Reshaping a nanobody against the competence protein TfoX

The surface this nanobody covered on TfoX, a competence protein from Paenibacillaceae, was mostly helical, with a short loop running through it. It combined an exposed tryptophan and some aliphatic side chains with several acidic and polar ones. The structures and the effects on binding described here were all computed rather than measured, so they may be mistaken.

The target, possibly a single domain of the full protein: MLMKKTMGLKNIGAKTEPWLREVGVNGYNDLNRIGSVETYRRLKSMYPDKINLLALYALEAALWNIHWLELAPDVKEQLKHEAQAALANTHNSPD

The starting nanobody: QVQLVESGGGLVQAGGSLRLSCAASGRIFDDYVMGWFRQAQGKEREFVATIKWSGGRTYYTNSVKGRFTISRDDATNTVYLQMNSLKPEDTAIYYCAAARVGKGGMLRDDSDVDYWGQGTQVTVSS

Modelled complex:
């Protein structure tokens, strides 16, 4: 029996953690390696009706260990534009 | 305990380029963030650029986007700021900064900083 641990990611709750595991994110190190935008793209692809931009902001904020509301407006706009590009195209370059 | 030493400052004509270096001594962990601030005479120190050590995510203040590039070298624990298309308003003392990610913020305010370098002067003449 595998003992389930929380990922310990700020802004990320029990509802989202199973979805993150499905896309290859099991904790901070995976999220940091894959990046917030690519993680969001994977989640949005699997659960388009459940995943919105708040998930993207929560993932990036988790990498900085801050609340997602603390992301500056220019940071959110940059993330939004990167995510729009990622959803429109397929690319293999990690951030 | 981390110590930061900047180099590469100097006098340059408008339109020119400089590359700043910041060598870190001591341990740099994957959860460190490093960056650059600057302080022009008579002004408050302001954020310029930040880079997460692990993952390499970068952010820039608006006035330098497209002109400045922050980068890092794991082998030498060094962060660089490549400054192109320099303008007189870029004249300032440039400070290297570092913090652990868990200390709050994205290294965009002075209060986010755990370790400061001594500063290196950049002067851009018109």
């Amino acid at each position: 029996m595998l003992m389930k641990k929380t990922m310990g990611l700020k802004n990320i709750g029990a509802k989202t953690e199973p979805w993150l595991r499905e896309v290859g994110v099991n904790g901070y190190n995976d999220l940091n390696r894959i990046g917030s935008v690519e993680t969001y793209r994977r989640l949005k692809s699997m659960y388009p009706d459940k995943i919105n931009l708040l998930a993207l902001y929560a993932l990036e904020a988790a990498l900085w260990n801050i609340h997602w509301l603390e992301l500056a407006p220019d940071v959110k706009e940059q993330l939004k534009h990167e995510a729009q590009a990622a959803l429109a195209n397929t690319h293999n370059s990690p951030d | 305990q981390v110590q930061l030493v900047e180099s590469g400052g100097g006098l340059v004509q408008a339109g020119g380029s400089l590359r700043l270096s910041c060598a870190a001594s001591g341990r740099i962990f994957d959860d460190y963030v490093m960056g650059w601030f600057r302080q022009a005479q008579g002004k408050e120190r302001e954020f310029v650029a930040t880079i997460k050590w692990s993952g390499g995510r970068t952010y820039y203040t608006n006035s330098v986007k497209g002109r400045f590039t922050i980068s890092r070298d794991d082998a030498t624990n060094t962060v660089y700021l490549q400054m192109n298309s320099l303008k007189p308003e870029d004249t300032a003392i440039y400070y290297c900064a570092a913090a652990r990610v868990g200390k709050g913020g994205m290294l965009r305010d002075d209060s986010d900083v755990d370790y400061w370098g001594q500063g290196t002067q950049v002067t851009v003449s018109s």

Residues are numbered sequentially along each chain, not by an antibody scheme. In the starting model, the binder's V33, K52, R57, Y59, V101 and M106 surrounded the target's W64. Binder R57 also formed salt bridges with target E60 and E82, and binder R108 with target D74. Each mutant was built on the best design so far, the baseline, and compared with it. All changes were in the binder.

Summary for G55→T + G105→K: a large predicted setback. In CDR2, threonine rested against target N32, which glycine had only grazed. In CDR3, lysine kept a faint contact with target W64 but lost the one with I66. Binder T58 and R108 also gained contacts, so the drop was hard to explain from the interface. Either glycine may have allowed a loop shape that larger residues resist.

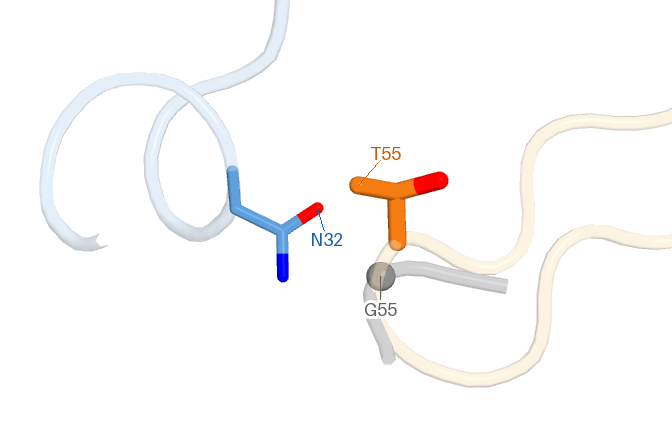
G55→T beside target N32, with the old side chain in gray, the new one in orange and target residues in blue. Dashes in these pictures mark polar contacts in a single prediction; the discussion ignores those that don't recur across predictions.

R108→F was a heavy loss for predicted binding. This CDR3 arginine had paired with target D74, and with phenylalanine in its place the nanobody could not be reliably positioned. An uncharged ring cannot form a salt bridge, which suggested that this charge pair helped anchor the complex.

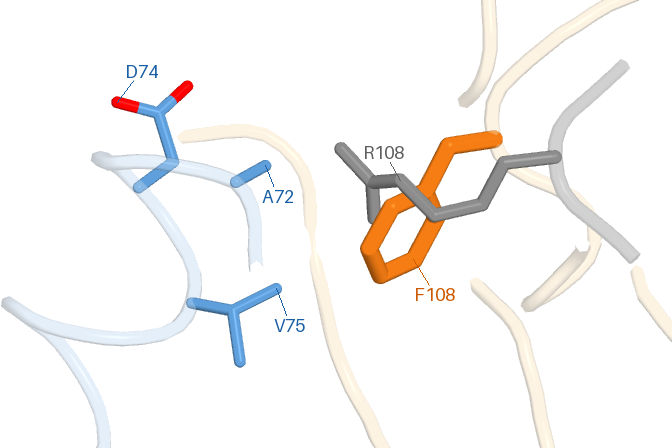
R108→F with target A72, D74 and V75.

For the T50→G mutant, computed affinity fell relative to the baseline. The CDR2 threonine had brushed target W64, while glycine made no lasting contact. The binder shifted, and its Y59 came away from target Q78. Threonine may therefore have supported the surrounding side chains more than it gripped the target.

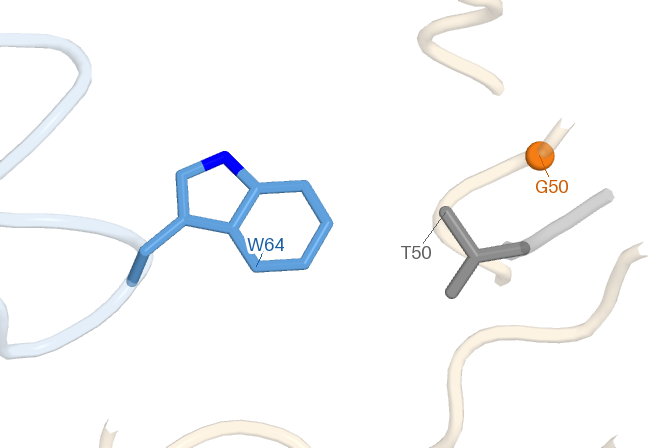
T50→G near target W64.

The prediction for R57→T + G102→P + G104→D was a major setback. No dependable binding arrangement emerged. Threonine could not replace the arginine's salt bridges to target E60 and E82, a plausible cause. However, the two CDR3 glycines, which had lain lightly against target N65 and I66, gave up their flexibility at the same time.

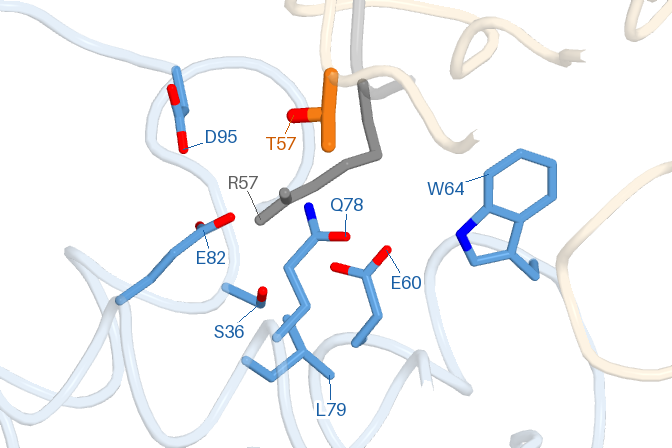
R57→T laid onto the earlier design's pose, with target residues including E60, W64 and E82.

G102→S + K103→R + L107→G was a predicted gain for binding. Position 102 went from skimming target N65 to hydrogen bonding with it through the backbone. R103 came just within reach of N65, while position 107 stayed clear of the target. Binder K52 lost its hydrogen bond to the backbone of target L63. A better-seated CDR3 may have outweighed that, though no single change could be credited. All three entered the baseline.

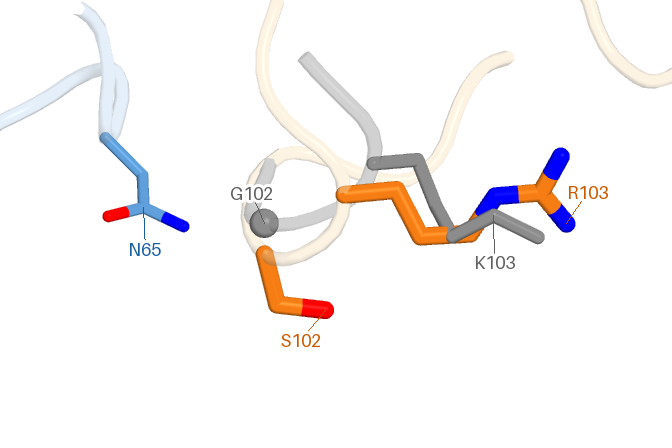
G102→S and K103→R beside target N65.

With V101→I + D110→E, modelled affinity rose. Isoleucine lay against target W64 as valine had, offering the ring a little more nonpolar surface. Neither acid at position 110 held a contact with the target. Binder G105 gained a backbone-to-backbone hydrogen bond with W64, hinting that the loop had settled more snugly. The pair was carried forward, their separate effects unknown.

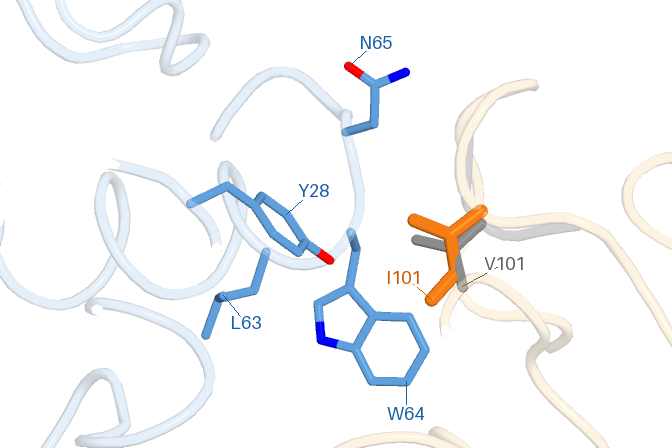
V101→I with target Y28, L63, W64 and N65.

Summary for K52→R + S102→R + M106→L: a severe setback in the prediction. The model no longer found a convincing fit. K52 had by now been hydrogen bonding to target Y28 and N32 while leaning on L63 and W64. S102 had held target N65, and M106 had covered W64, I66 and V75. Arginine's broad tip and leucine's branch can both disturb a close fit, but the blame could not be assigned.

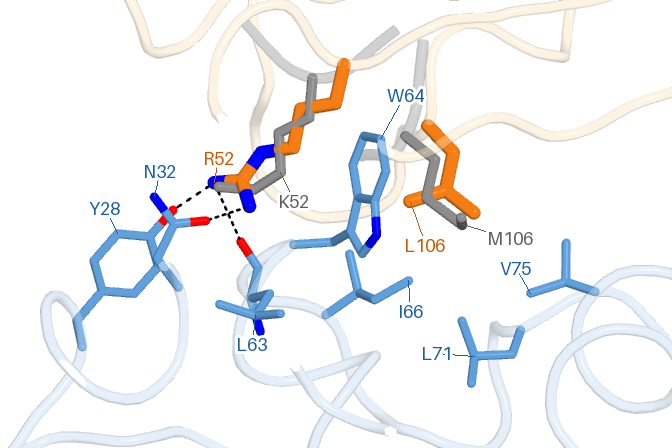
K52→R and M106→L with target Y28, N32, L63, W64, I66, L71 and V75.

Y59→R + S102→G + G105→A was a large loss for computed binding. The CDR2 tyrosine had hydrogen bonded to target E60 and lain across W64, V75 and Q78. Arginine kept only V75 and turned to form a salt bridge with target D74. The backbone bond to W64 passed from position 105 to 102, the bond to N65 vanished, and binder K52 traded target N32 for the backbone of L63. The new charge pair apparently could not repay what was lost.

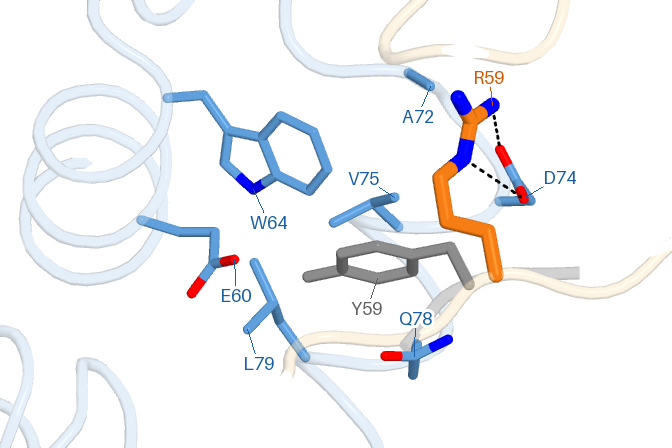
Y59→R with target residues including E60, W64, D74 and V75.

For the R57→Y mutant, predicted affinity fell sharply. Tyrosine spread over target E60, V75, Q78, L79 and E82 and hydrogen bonded to E82, but the salt bridges and the contact with W64 were gone. Binder Y59 slid from target E60 and Q78 toward A72 and D74, and binder K52 let go of N32. This lone change suggested that the two glutamates needed a positive partner more than broad coverage.

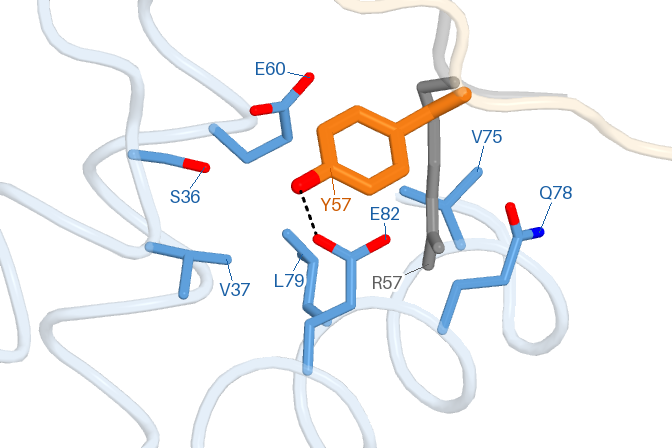
R57→Y with the old binder laid onto the new pose, showing target residues including E60, Q78, L79 and E82.

The computed verdict on V33→L + Y59→A + I101→G was a major setback. The nanobody had no clear placement. All three original side chains had touched target W64. Alanine and glycine removed much of that nonpolar cover, while leucine added bulk in CDR1, so gaps, crowding or both could have been responsible.

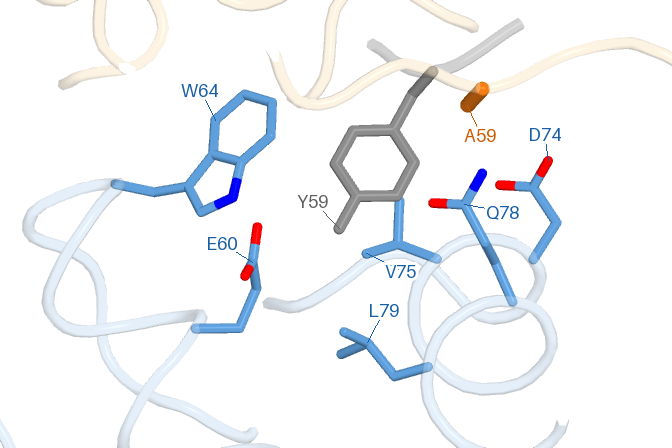
Y59→A with target residues including E60, W64, V75 and Q78.

K52→F + R103→F was predicted to be a steep loss for binding. Its position on the target was uncertain. R103 had made no lasting contact in the baseline, which made position 52 the likelier cause. Phenylalanine is nonpolar like the stem of lysine, but has no amine to offer target Y28 and N32.

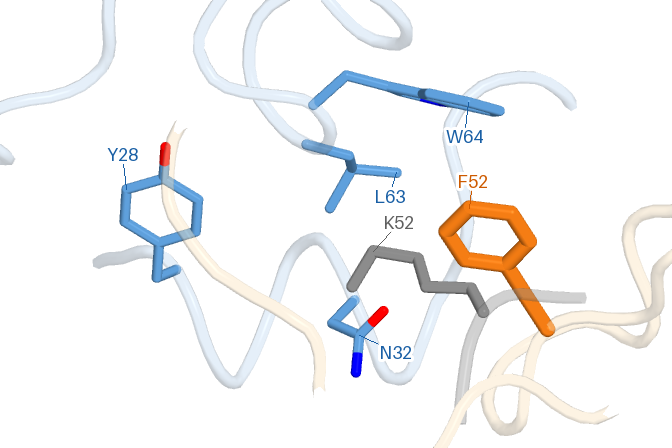
K52→F with target Y28, N32, L63 and W64.

With Y59→W + I101→N + G105→D, expected affinity dropped far below the baseline. No trustworthy complex was modelled. Tryptophan lacked the hydroxyl that tyrosine could offer target E60, asparagine put a polar group beside target W64, and aspartate replaced the glycine bonded to that residue's backbone. Any of these might have been enough.

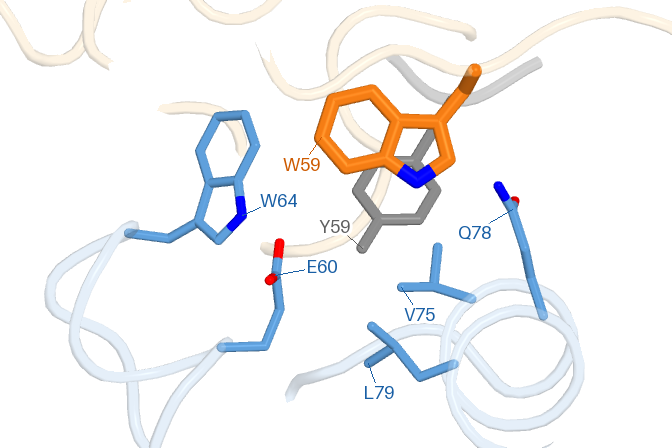
Y59→W with target E60, W64, V75, Q78 and L79.

Summary for I101→Y + R103→Q + M106→Y: a large modelled setback. Both tyrosines still touched target W64. Y101 added a hydrogen bond to target Y28, and Y106 one to the backbone of A72, while swapping V75 for L71. Position 103 stayed out of contact. The contacts alone did not explain the drop, though rigid rings may have fitted less comfortably than aliphatic chains.

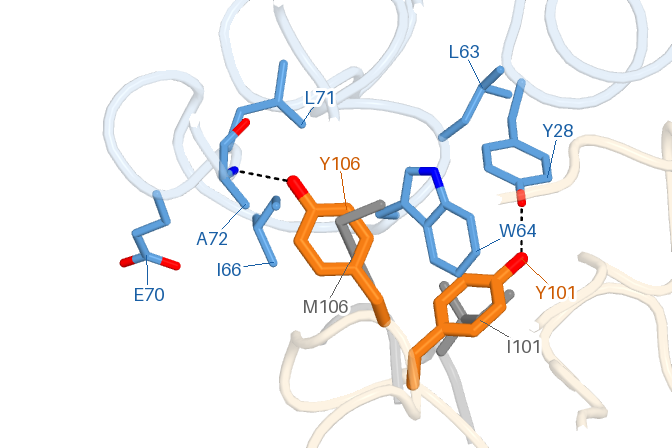
M106→Y and I101→Y with target residues including Y28, W64, I66, L71 and A72.

V33→A was a gain for predicted binding and joined the baseline. Alanine still met target W64 from CDR1, and no contact was gained or lost. The smaller side chain perhaps gave the tryptophan more room among its neighbours. That would fit the earlier result with leucine here, although that mutant had carried other changes.

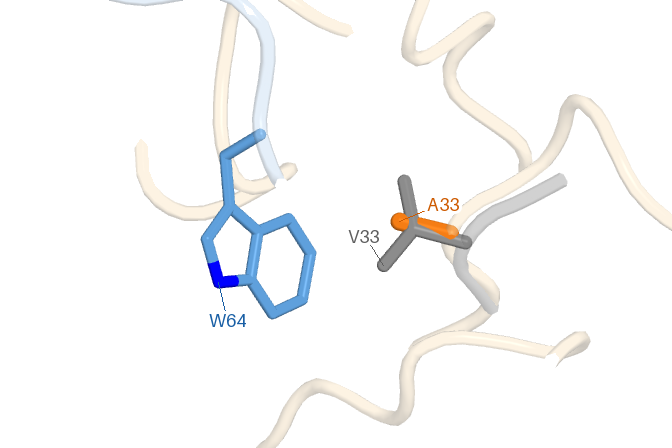
V33→A against target W64.

For the Y59→E mutant, computed affinity fell steeply. The binder had no well-defined place on the target. Glutamate removed the ring that had covered target W64, V75 and Q78, and put a negative charge where tyrosine had bonded to target E60. Lost packing and repulsion probably both contributed.

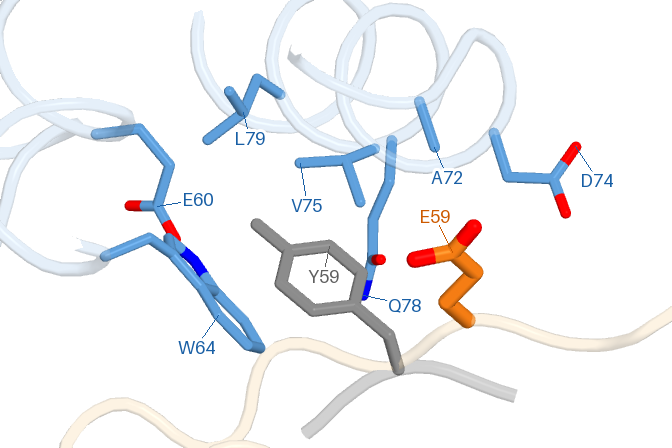
Y59→E with target residues including E60, W64, D74, V75 and Q78.

The prediction for S54→Q + M106→W was a substantial setback. In CDR2, glutamine still hydrogen bonded to target N32 but lacked the additional backbone bond seen with serine. Tryptophan touched target W64, I66 and V75 just as methionine had, yet neighbouring binder G105 lost its backbone bond to W64. The larger side chains may have pushed their loops away from the surface.

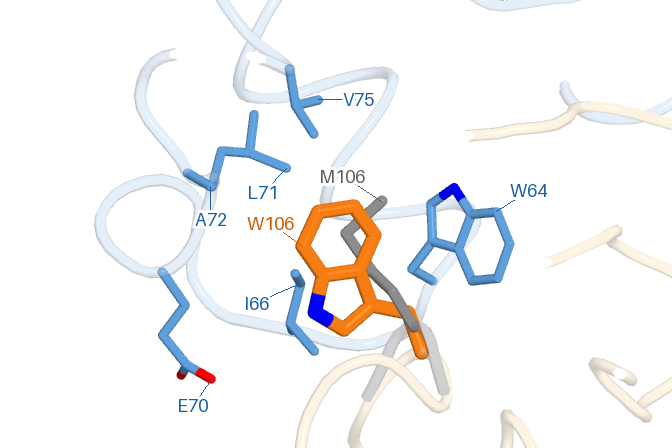
M106→W with target residues including W64, I66 and V75.

F29→D was predicted to be about neutral for binding, and the baseline kept its phenylalanine. Neither side chain made a lasting contact with the target from this CDR1 position, which probably explained why so drastic a swap mattered so little.

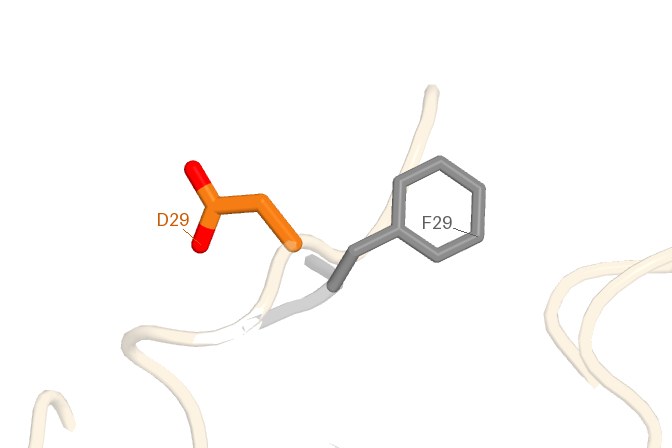
F29→D, with no target residue close enough to be drawn.

With Y59→R + M106→Y, modelled affinity ended far below the baseline. The complex could not be placed with any certainty. The tyrosine bonded to target E60 and the methionine spanning target W64, I66 and V75 were both gone. Each replacement had appeared in an earlier poor mutant, and pairing them brought no rescue.

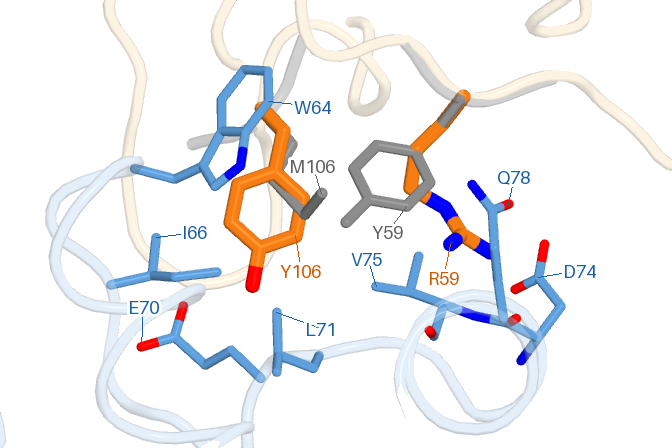
Y59→R and M106→Y laid onto the earlier design's pose, with target residues including W64, I66, D74 and V75.

The best design overall carried V33→A + V101→I + G102→S + K103→R + L107→G + D110→E. It was predicted to bind far better than the starting nanobody, and its interface was modelled with confidence.

Its sequence: QVQLVESGGGLVQAGGSLRLSCAASGRIFDDYAMGWFRQAQGKEREFVATIKWSGGRTYYTNSVKGRFTISRDDATNTVYLQMNSLKPEDTAIYYCAAARISRGGMGRDESDVDYWGQGTQVTVSS

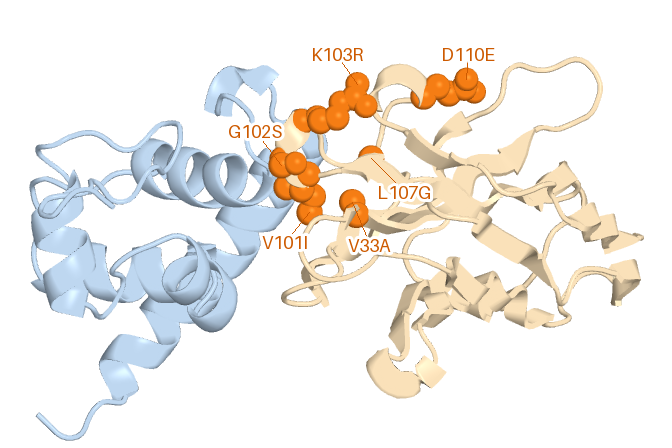
The whole final complex, with the target in pale blue, the binder in pale orange and side chains that differ from the start as orange spheres.

Taken together, the predictions favored a close, uncrowded fit around target W64. On the binder, that meant a small alanine at 33, an aliphatic residue such as isoleucine at 101, and a flexible methionine at 106 reaching target I66 and V75. Tyrosine at 59 supplied both a ring for packing and a hydrogen bond to target E60, and every mutant that replaced it fared much worse.

Around that centre, the predictions favored arginine at binder position 57 for target E60 and E82, and arginine at 108 for target D74. The best design also used K52 for target Y28 and N32, a compact S54 for N32, and S102 and G105 for backbone bonds to N65 and W64, although these were only ever changed in combination.

The predictions argued against removing either arginine's charge, putting an acid at 59 or trimming T50 to glycine. Less certainly, they disfavored aromatic bulk at 101 and 106 and the loss of glycine at 105. Extra contacts were a poor guide, and the favored designs kept the existing charge pairs while making small adjustments in CDR1 and CDR3.